# Designing a minibinder for an ArsR-type helix-turn-helix protein

A tyrosine on a short strand marks this site, offering a binder both an aromatic ring to lean on and a backbone edge to pair with. It belongs to the target, an HTH arsR-type domain-containing protein from Anaerolineaceae. Every structure and every change in binding here is a computational prediction, unconfirmed by measurement.

Target sequence: MPENDLKPVFDVNDLQTMKVLVSRLRLKVLRVLIDQPSTIREVARELNIPPNRLYYHFSLLEQCGAIRVVETRLIAGILENRYRAVARKYQVKPDLLEEELGENTPVAKQSSLPSVEQEKSL

Starting binder, 84 residues: DEEDELDEFERAMAAVAERAARAESPEEIEAVEELAERILREHFRELAEYLWIIGFSPEDMRRIMELHFRMNARLFRKFRRRLQ

This is the structural model for those sequences.
């Protein structure tokens, strides 16, 4: 189906989605699925790891919306999904830290920035 | 034998949290927090190229790392309060 075009960008706009993407294994999975639609077994083969290590990771990626099912087949009594990434690129929305950490303005962030600024008086 | 579905970073942080939850002194909490911070630094050092590939900028990487250090600090404040 030629209608399975990827969005140009997926915006990471909440903490849970960020946590899902801050994983070496899940980023490797996502890279494969940006390149081509794949089943869990196909990704496992590409990454040279057992497929049973991937089911949980696929569920996390799907729950946060980073990937989606594009085809489902019944094989030997078991549903087998083919997945694809939803976008060509993934990026953090500019205001995520402000919303999730309670930082509201650039000036307020300067006065309440993490340890680096408070360490300047060493 | 349960398949280890968590990645290496998630397992390491879970182990650190378990040690902190069982700690019985402020000195033990501090030692565990230092370990957690080292694990975080190494994790983000390893992730940088993968995050680049999917479109994250160096600034995004710094913001993500900062967020994780702040969450970790908040978690360890809770562990310290348990000892009071």
């Amino acid at each position: 189906m030629p209608e399975n075009d990827l969005k140009p960008v997926f915006d990471v706009n909440d903490l849970q989605t960020m946590k899902v993407l801050v994983s070496r294994l899940r980023l490797k999975v996502l890279r494969v699925l940006i390149d081509q639609p794949s089943t869990i077994r196909e990704v496992a083969r590409e990454l040279n790891i057992p497929p049973n290590r991937l089911y949980y990771h696929f569920s996390l990626l799907e729950q946060c919306g980073a990937i989606r099912v594009v085809e489902t087949r019944l094989i030997a009594g078991i549903l087998e999904n083919r997945y694809r990434a939803v976008a060509r690129k993934y990026q953090v929305k500019p205001d995520l830290l402000e919303e999730e950490l309670g930082e509201n303005t650039p000036v307020a962030k300067q006065s309440s920035l993490p340890s680096v600024e408070q360490e300047k008086s060493l | 034998d349960e398949e280890d579905e968590l990645d290496e970073f998630e397992r390491a942080m879970a182990a650190v949290a378990e040690r902190a939850a069982r700690a019985e002194s402020p000195e033990e909490i501090e030692a565990v927090e230092e370990l957690a911070e080292r694990i975080l630094r190494e994790h983000f050092r390893e992730l940088a190229e993968y995050l680049w590939i999917i479109g994250f900028s160096p600034e995004d990487m710094r913001r993500i790392m900062e967020l994780h250090f702040r969450m970790n600090a908040r978690l360890f404040r809770k562990f310290r309060r348990r000892l009071q």

At the start, the binder's second helix lies across target Val22, Arg24 and Leu27 and reaches that tyrosine, Tyr90. The following loop runs along the target strand, and the third helix covers target Leu15, Met18, Leu97 and Leu101. All replacements are in the binder. Each mutant is made from and compared with the parent, meaning the best design so far.

## Leucine 6 to phenylalanine, arginine 63 to glutamine

Leu6, in the opening loop, has no steady target contact, while Arg63 in the third helix hydrogen-bonds to the backbone of target Pro94. These replacements, applied to the starting design, yield a binder predicted to be tighter.

The binder shifts, and Gln63 rests against target Val92 and Leu97. Phe6 finds no partner, so the gain may come from a shorter, uncharged side chain suiting that nonpolar patch, though neither change is tested alone. Both are carried forward.

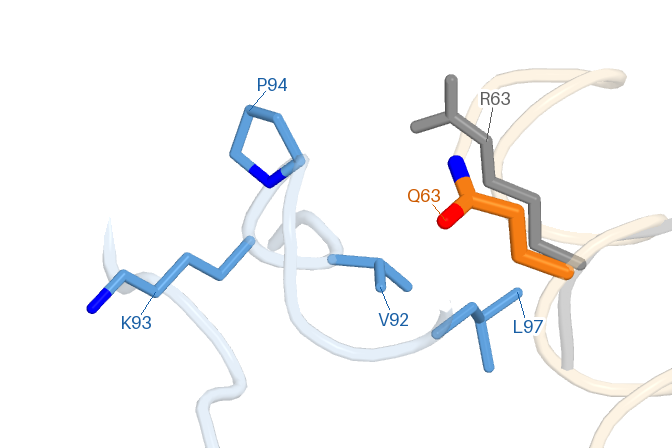
Arginine 63 to glutamine near target Val92, Pro94 and Leu97, with the old binder overlaid on the new pose (old side chain gray, new orange, target blue). Only one of the repeated predictions is pictured each time, with dashes for its possible hydrogen bonds; a bond that most other predictions lack is treated as absent in the text.

## Leucine 47 to alanine, glutamine 63 to alanine

Leu47, in the second helix, touches target Val22, Ser23, Arg24 and Leu27, and Gln63 touches target Val92 and Leu97. One would expect this mutant to bind more weakly than the parent.

Both alanines only graze the target, and the binder moves, losing the salt bridge from its Glu46 to target Arg24. A methyl group is probably too small at one or both positions.

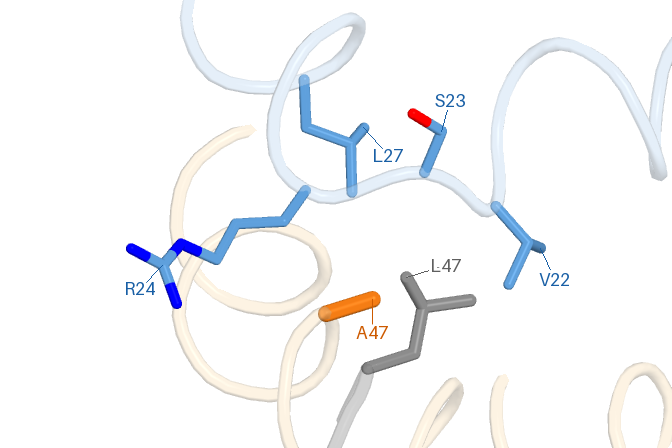
Leucine 47 to alanine beside target Val22, Ser23, Arg24 and Leu27.

## Leucine 47 to tryptophan, arginine 74 to asparagine

Leu47 sits against the target patch from Val22 to Leu27, and Arg74 in the third helix forms a salt bridge with target Glu103. The mutant will presumably show far weaker binding than the parent, according to the prediction.

Trp47 reaches target Leu21 and hydrogen-bonds to its backbone, but the binder is displaced and its Leu51 leaves target Leu27. Asn74 merely brushes target Thr105. The indole may be too bulky, although the lost salt bridge could also matter.

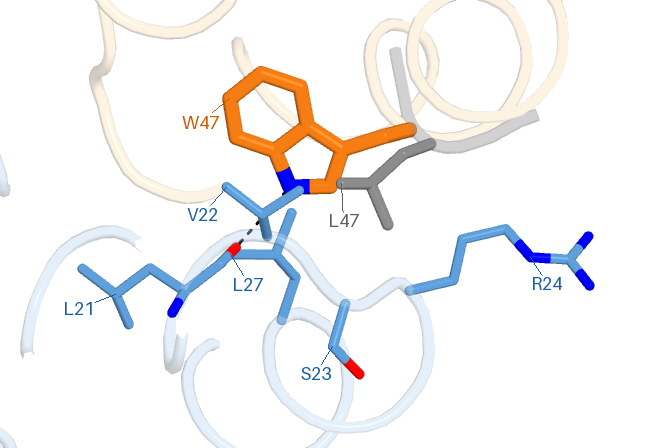
Leucine 47 to tryptophan beside target Leu21, Val22 and Leu27.

## Arginine 70 to tyrosine, arginine 77 to serine

In the third helix, Arg70 lies on target Leu101 and pairs with target Glu103, while Arg77 has no lasting contact. The mutant is predicted to bind worse.

Tyr70 touches target Leu15 and Leu101 but cannot form a salt bridge. The binder shifts, taking His43 and Phe44 off target Val22, so the cost may lie partly along the second helix.

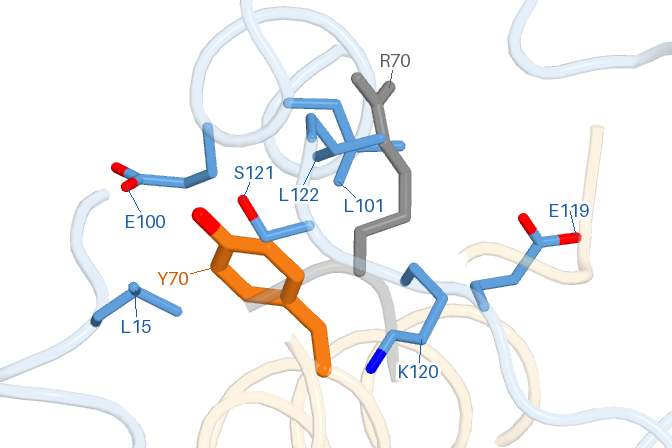
Arginine 70 to tyrosine near target Leu15, Glu100 and Leu101.

## Glutamate 5 to asparagine, arginine 41 to leucine, leucine 47 to lysine

Of these residues only Leu47 steadily touches the target in the parent, around Arg24 and Leu27. Applied together, the replacements yield a far looser binder in the prediction.

No reliable placement emerges, so there are no new contacts to inspect. One plausible cause is that Lys47 brings a positive charge into a partly nonpolar spot beside target Arg24.

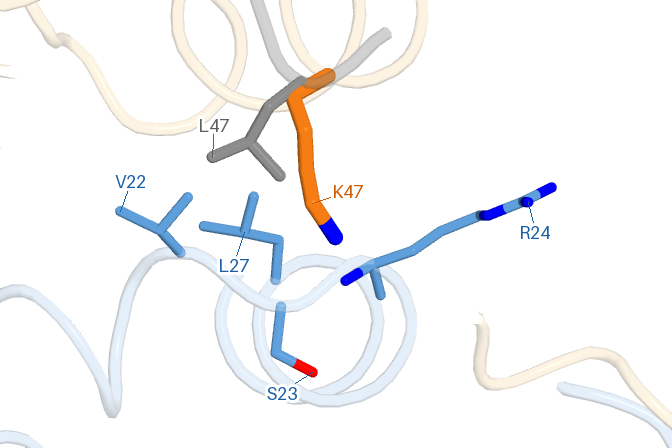
Leucine 47 to lysine with target Val22, Arg24 and Leu27.

## Histidine 68 to asparagine, alanine 73 to histidine

Both positions are in the third helix, where His68 touches target Val22 and Ala73 has no regular partner. One would expect this mutant to bind more tightly than the parent.

Asn68 lies against target Met18, and His73 stays free. Binder Ile54 gains target Ile34 and binder Leu67 gains target Leu96, though binder Arg74 loses its salt bridge. The smaller residue at 68 may let nearby hydrophobic side chains settle in, but its effect is not isolated. This mutant becomes the parent.

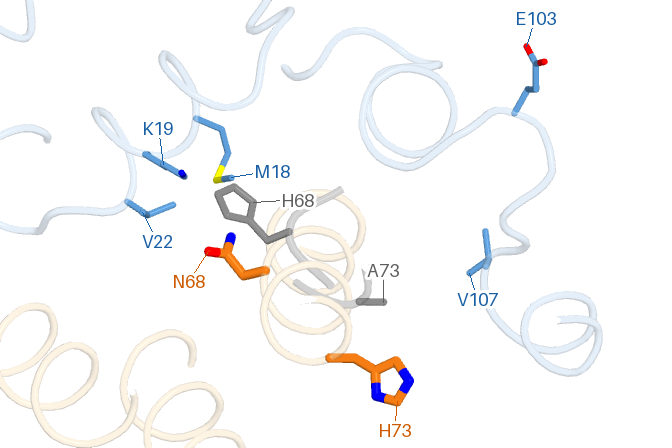
Histidine 68 to asparagine and alanine 73 to histidine, with target Met18, Val22 and Glu103.

## Glutamate 5 to lysine, arginine 70 to tyrosine

In this parent, Glu5 forms a salt bridge with target Arg24, and Arg70 spans target Leu97, Leu101 and Thr105. The mutant is expected to show binding on par with the parent.

Lys5 makes a backbone hydrogen bond to target Arg24, while Tyr70 keeps only Leu101. A new backbone pairing between binder Phe56 and target Tyr90 may offset the losses. Neither replacement is kept.

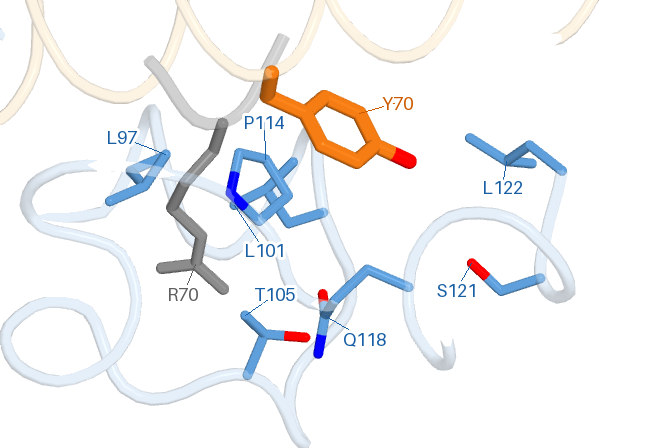
Arginine 70 to tyrosine near target Leu97, Leu101 and Thr105.

## Aspartate 60 to serine, arginine 77 to asparagine

Asp60, early in the third helix, touches target Gln91 and Val92 and hydrogen-bonds to the Val92 backbone. Arg77 has no steady partner. The mutant is modelled to bind worse.

Ser60 keeps the same contacts and Asn77 adds none, so the local picture does not explain the result. Farther away, the binder shifts and loses its Glu10 salt bridge to target Arg26, while its Glu59 nears the like-charged target Asp95.

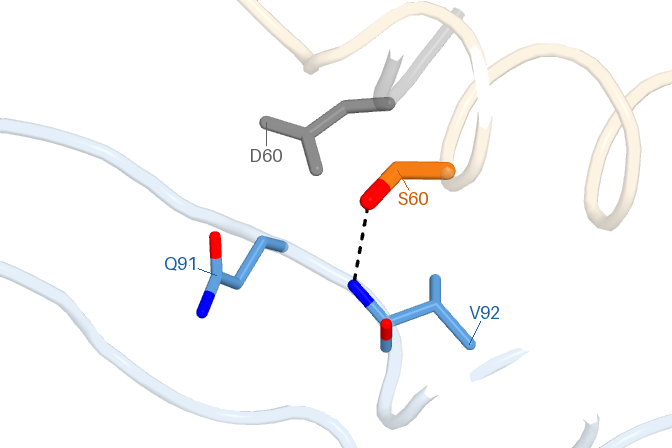
Aspartate 60 to serine beside target Gln91 and Val92.

## Leucine 40 to isoleucine, leucine 47 to valine, isoleucine 64 to valine

Leu40 lies outside the interface, Leu47 covers the target patch from Val22 to Leu27, and Ile64 in the third helix meets target Met18 and Val92. These replacements yield a binder computed to be tighter.

Val47 retains target Arg24 and Leu27, Val64 keeps both its partners, and Ile40 has none. Hydrogen bonds appear from binder Asp7 to target Ser23 and from binder Gln63 to the target Lys93 backbone. Slightly smaller hydrophobic side chains may seat the helices better, though no single change can be credited. All three enter the parent.

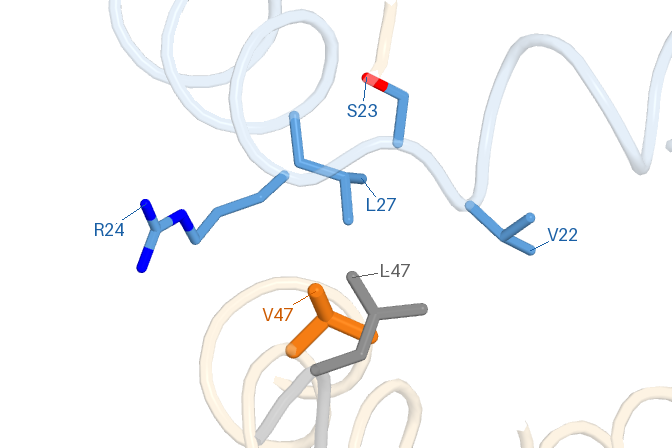
Leucine 47 to valine beside target Val22, Ser23, Arg24 and Leu27.

## Glutamate 5 to lysine, arginine 70 to tyrosine, arginine 80 to tyrosine

Glu5 now makes a backbone hydrogen bond to target His57, Arg70 rests on target Leu101, and Arg80 has no steady contact. One would expect this mutant to bind far more weakly than the parent.

The modelled complex is too uncertain to reveal a cause. The first two replacements were tolerated earlier, which points to either Tyr80 or the changed parent.

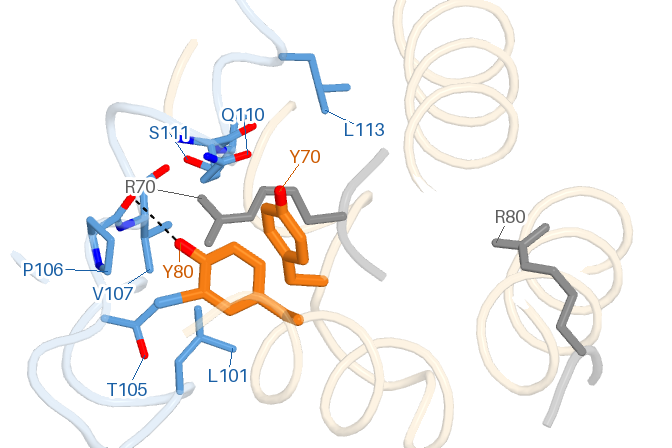
Arginine 70 to tyrosine and arginine 80 to tyrosine, with target Leu101, Val107 and Leu113.

## Glutamate 5 to lysine, glutamate 33 to isoleucine, arginine 70 to tyrosine

Glu5 and Arg70 meet target His57 and Leu101 respectively, while Glu33 in the second helix is off the interface. The mutant is predicted to show much weaker binding than the parent.

Again the binder has no dependable position. Suspicion falls on Lys5 and Tyr70, which the previous mutant shares.

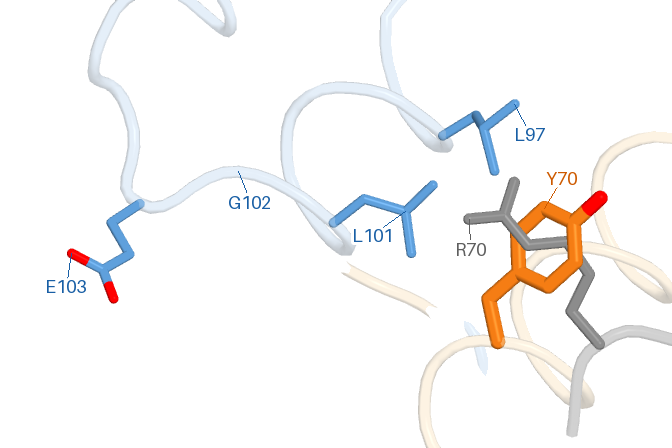
Arginine 70 to tyrosine with target Leu97, Leu101 and Glu103.

## Proline 26 to lysine, tyrosine 50 to leucine, isoleucine 54 to leucine

Along the second helix, Pro26 has no steady contact and Tyr50 covers target Leu27 and Lys28. Ile54 nestles among target Leu27, Leu30, Ile34 and Tyr90, pairing backbone to backbone with the tyrosine. The mutant binds far worse in the prediction.

Leu50 keeps the tyrosine's partners and adds target Arg24, and Lys26 stays free. In the shifted complex, Leu54 gains target Arg31 but loses Ile34 and Tyr90, backbone bond included. Isoleucine's branching may fit this hollow better than leucine's.

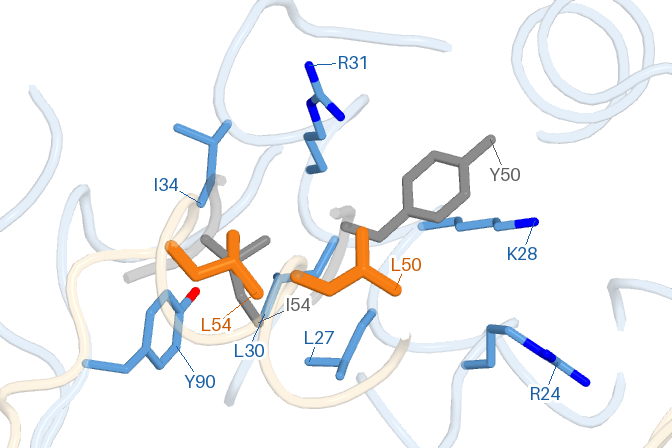
Isoleucine 54 to leucine and tyrosine 50 to leucine, with target Leu27, Lys28, Ile34 and Tyr90.

## Glutamate 5 to lysine, isoleucine 54 to leucine

Glu5 bonds to target His57, and Ile54 fills the hollow beside target Tyr90. Applied to the parent, the pair yields a binder predicted to be far looser.

Leu54 holds on to target Leu27 and Tyr90, with the backbone bond intact, but misses Leu30 and Ile34. The binder shifts, and Lys5 only skims target Arg24. Ile34 is lost in both Leu54 complexes, suggesting that shape matters here as well as hydrophobicity.

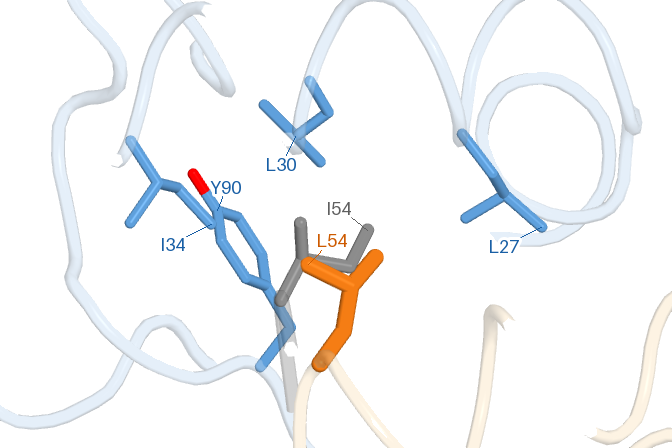
Isoleucine 54 to leucine among target Leu27, Leu30, Ile34 and Tyr90.

## Tyrosine 50 to phenylalanine, phenylalanine 56 to tyrosine

Tyr50 lies on target Leu27 and Lys28, while Phe56, in the loop after the second helix, follows the target strand from Tyr90 to Val92. One would expect this mutant to bind far more weakly than the parent.

No trustworthy complex results, although one ring merely loses a hydroxyl and the other gains one. Burying a new polar group at 56 could be costly, but the two effects cannot be separated.

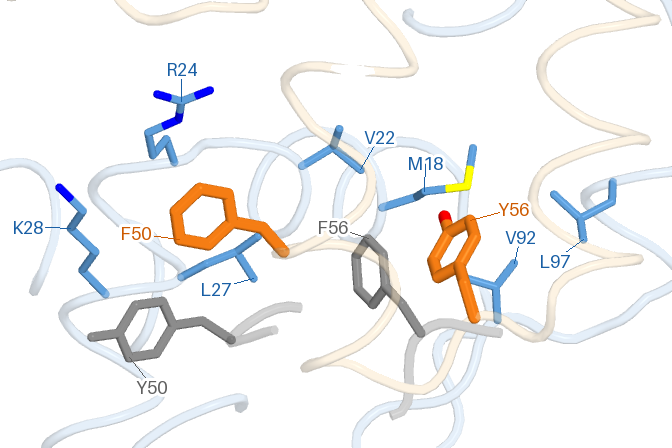
Phenylalanine 56 to tyrosine and tyrosine 50 to phenylalanine, with target Met18, Leu27, Lys28 and Val92.

## Glutamate 5 to lysine, arginine 77 to asparagine

Glu5 has its backbone bond to target His57, and Arg77 makes no lasting contact. The mutant is expected to show binding on par with the parent.

Lys5 lightly brushes target Tyr56 and His57, Asn77 stays free, and the remaining interface holds. Lys5 thus seems fairly harmless, which implicates Leu54 in their earlier pairing. The parent is unchanged.

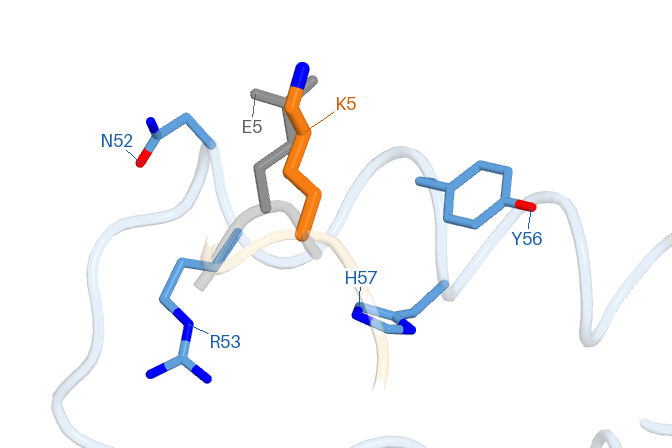
Glutamate 5 to lysine near target Arg53, Tyr56 and His57.

## Glutamate 5 to lysine, arginine 70 to tyrosine, on the Val47 parent

This pair returns on a parent in which Glu5 meets target His57 and Arg70 touches only target Leu101. The mutant is computed to bind far worse.

Tyr70 still touches Leu101 and Lys5 grazes target Arg24, but the binder moves, parting its Val64 from target Val92 and its Met71 from target Lys19. Since the previous mutant tolerates Lys5, Tyr70 is the likelier cause. A pair that is neutral on one parent can be costly on another.

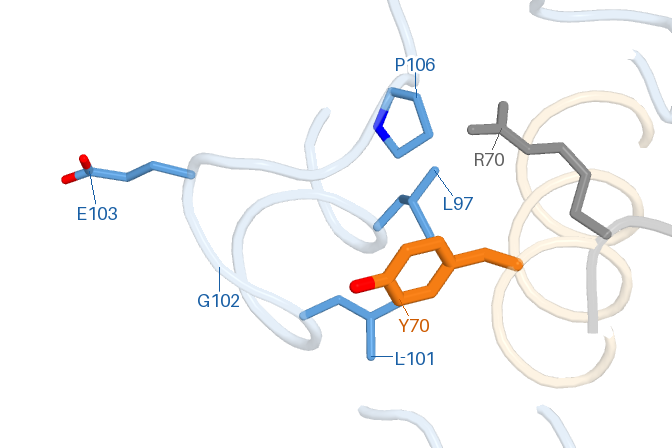
Arginine 70 to tyrosine near target Leu97, Leu101 and Pro106.

## Proline 26 to lysine, isoleucine 54 to leucine, arginine 70 to tyrosine

Pro26 is clear of the interface, Ile54 sits by target Ile34 and Tyr90, and Arg70 lies on target Leu101. These replacements yield a much looser binder in the prediction.

The binder cannot be placed with confidence. The result fits the earlier evidence against Leu54 and Tyr70, without isolating either.

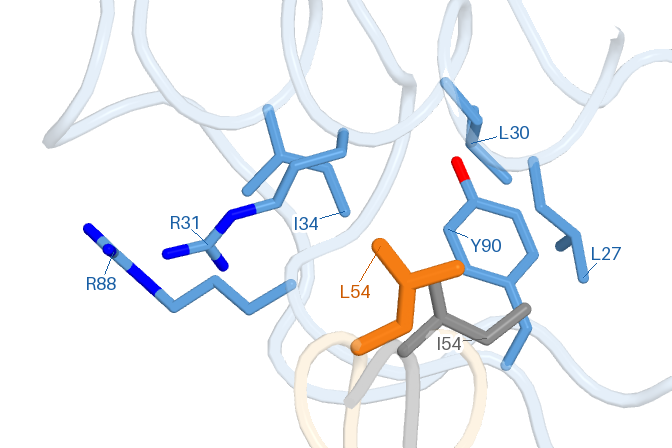
Isoleucine 54 to leucine with target Leu27, Leu30, Ile34 and Tyr90.

## Aspartate 4 to glutamate, phenylalanine 6 to alanine

In the opening loop, Asp4 touches target Arg53 and makes a backbone hydrogen bond to target His57, which Phe6 scarcely reaches. One would expect this mutant to bind about as tightly as the parent.

Glu4 has no steady contact, and Ala6 remains at the fringe of His57. These loop contacts apparently contribute little. Neither replacement is kept.

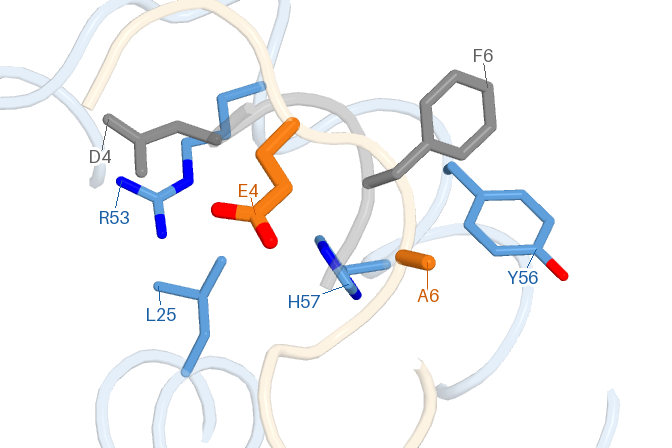
Aspartate 4 to glutamate and phenylalanine 6 to alanine, near target Arg53, Tyr56 and His57.

## The best design and what the target wants

The best design carries leucine 6 to phenylalanine, leucine 40 to isoleucine, leucine 47 to valine, arginine 63 to glutamine, isoleucine 64 to valine, histidine 68 to asparagine and alanine 73 to histidine. It is predicted to bind far better than the start, with a confidently modelled interface.

Final sequence: DEEDEFDEFERAMAAVAERAARAESPEEIEAVEELAERIIREHFREVAEYLWIIGFSPEDMRQVMELNFRMNHRLFRKFRRRLQ

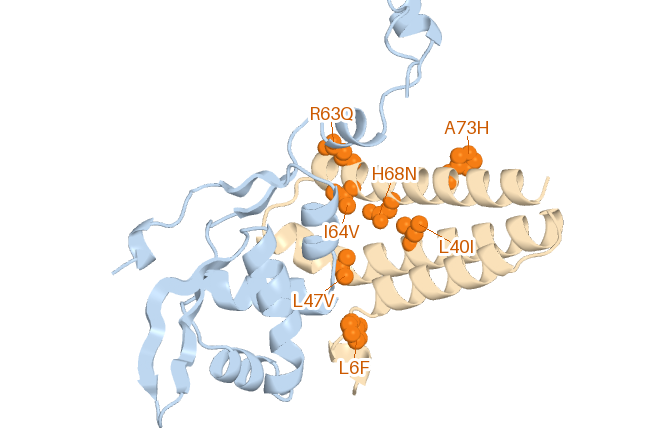
The final complex, with the target pale blue, the binder pale orange and side chains that differ from the start as orange spheres.

The predictions favor a closely fitted hydrophobic interface anchored at target Tyr90, where binder Ile54 and Phe56 both pair with the backbone. Isoleucine suits position 54, reaching target Leu30 and Ile34, and Tyr50 and Phe56 are best kept together. Against target Arg24 and Leu27, position 47 appears to need a medium-sized aliphatic residue such as valine.

Along the third helix, the favored binder has Asp60 by the target strand, neutral Gln63 by target Leu96 and Leu97, and compact Val64 and Asn68. Its Leu67 and Met71 cover target leucines, and its Arg70 lies on target Leu101. Binder positions 4 to 6 look permissive.

The predictions disfavor mutants with alanine, tryptophan or lysine at 47, leucine at 54, serine at 60 and, in most settings, tyrosine at 70. Each was tried alongside other replacements, so these preferences are inferences, best supported where the same pattern recurs.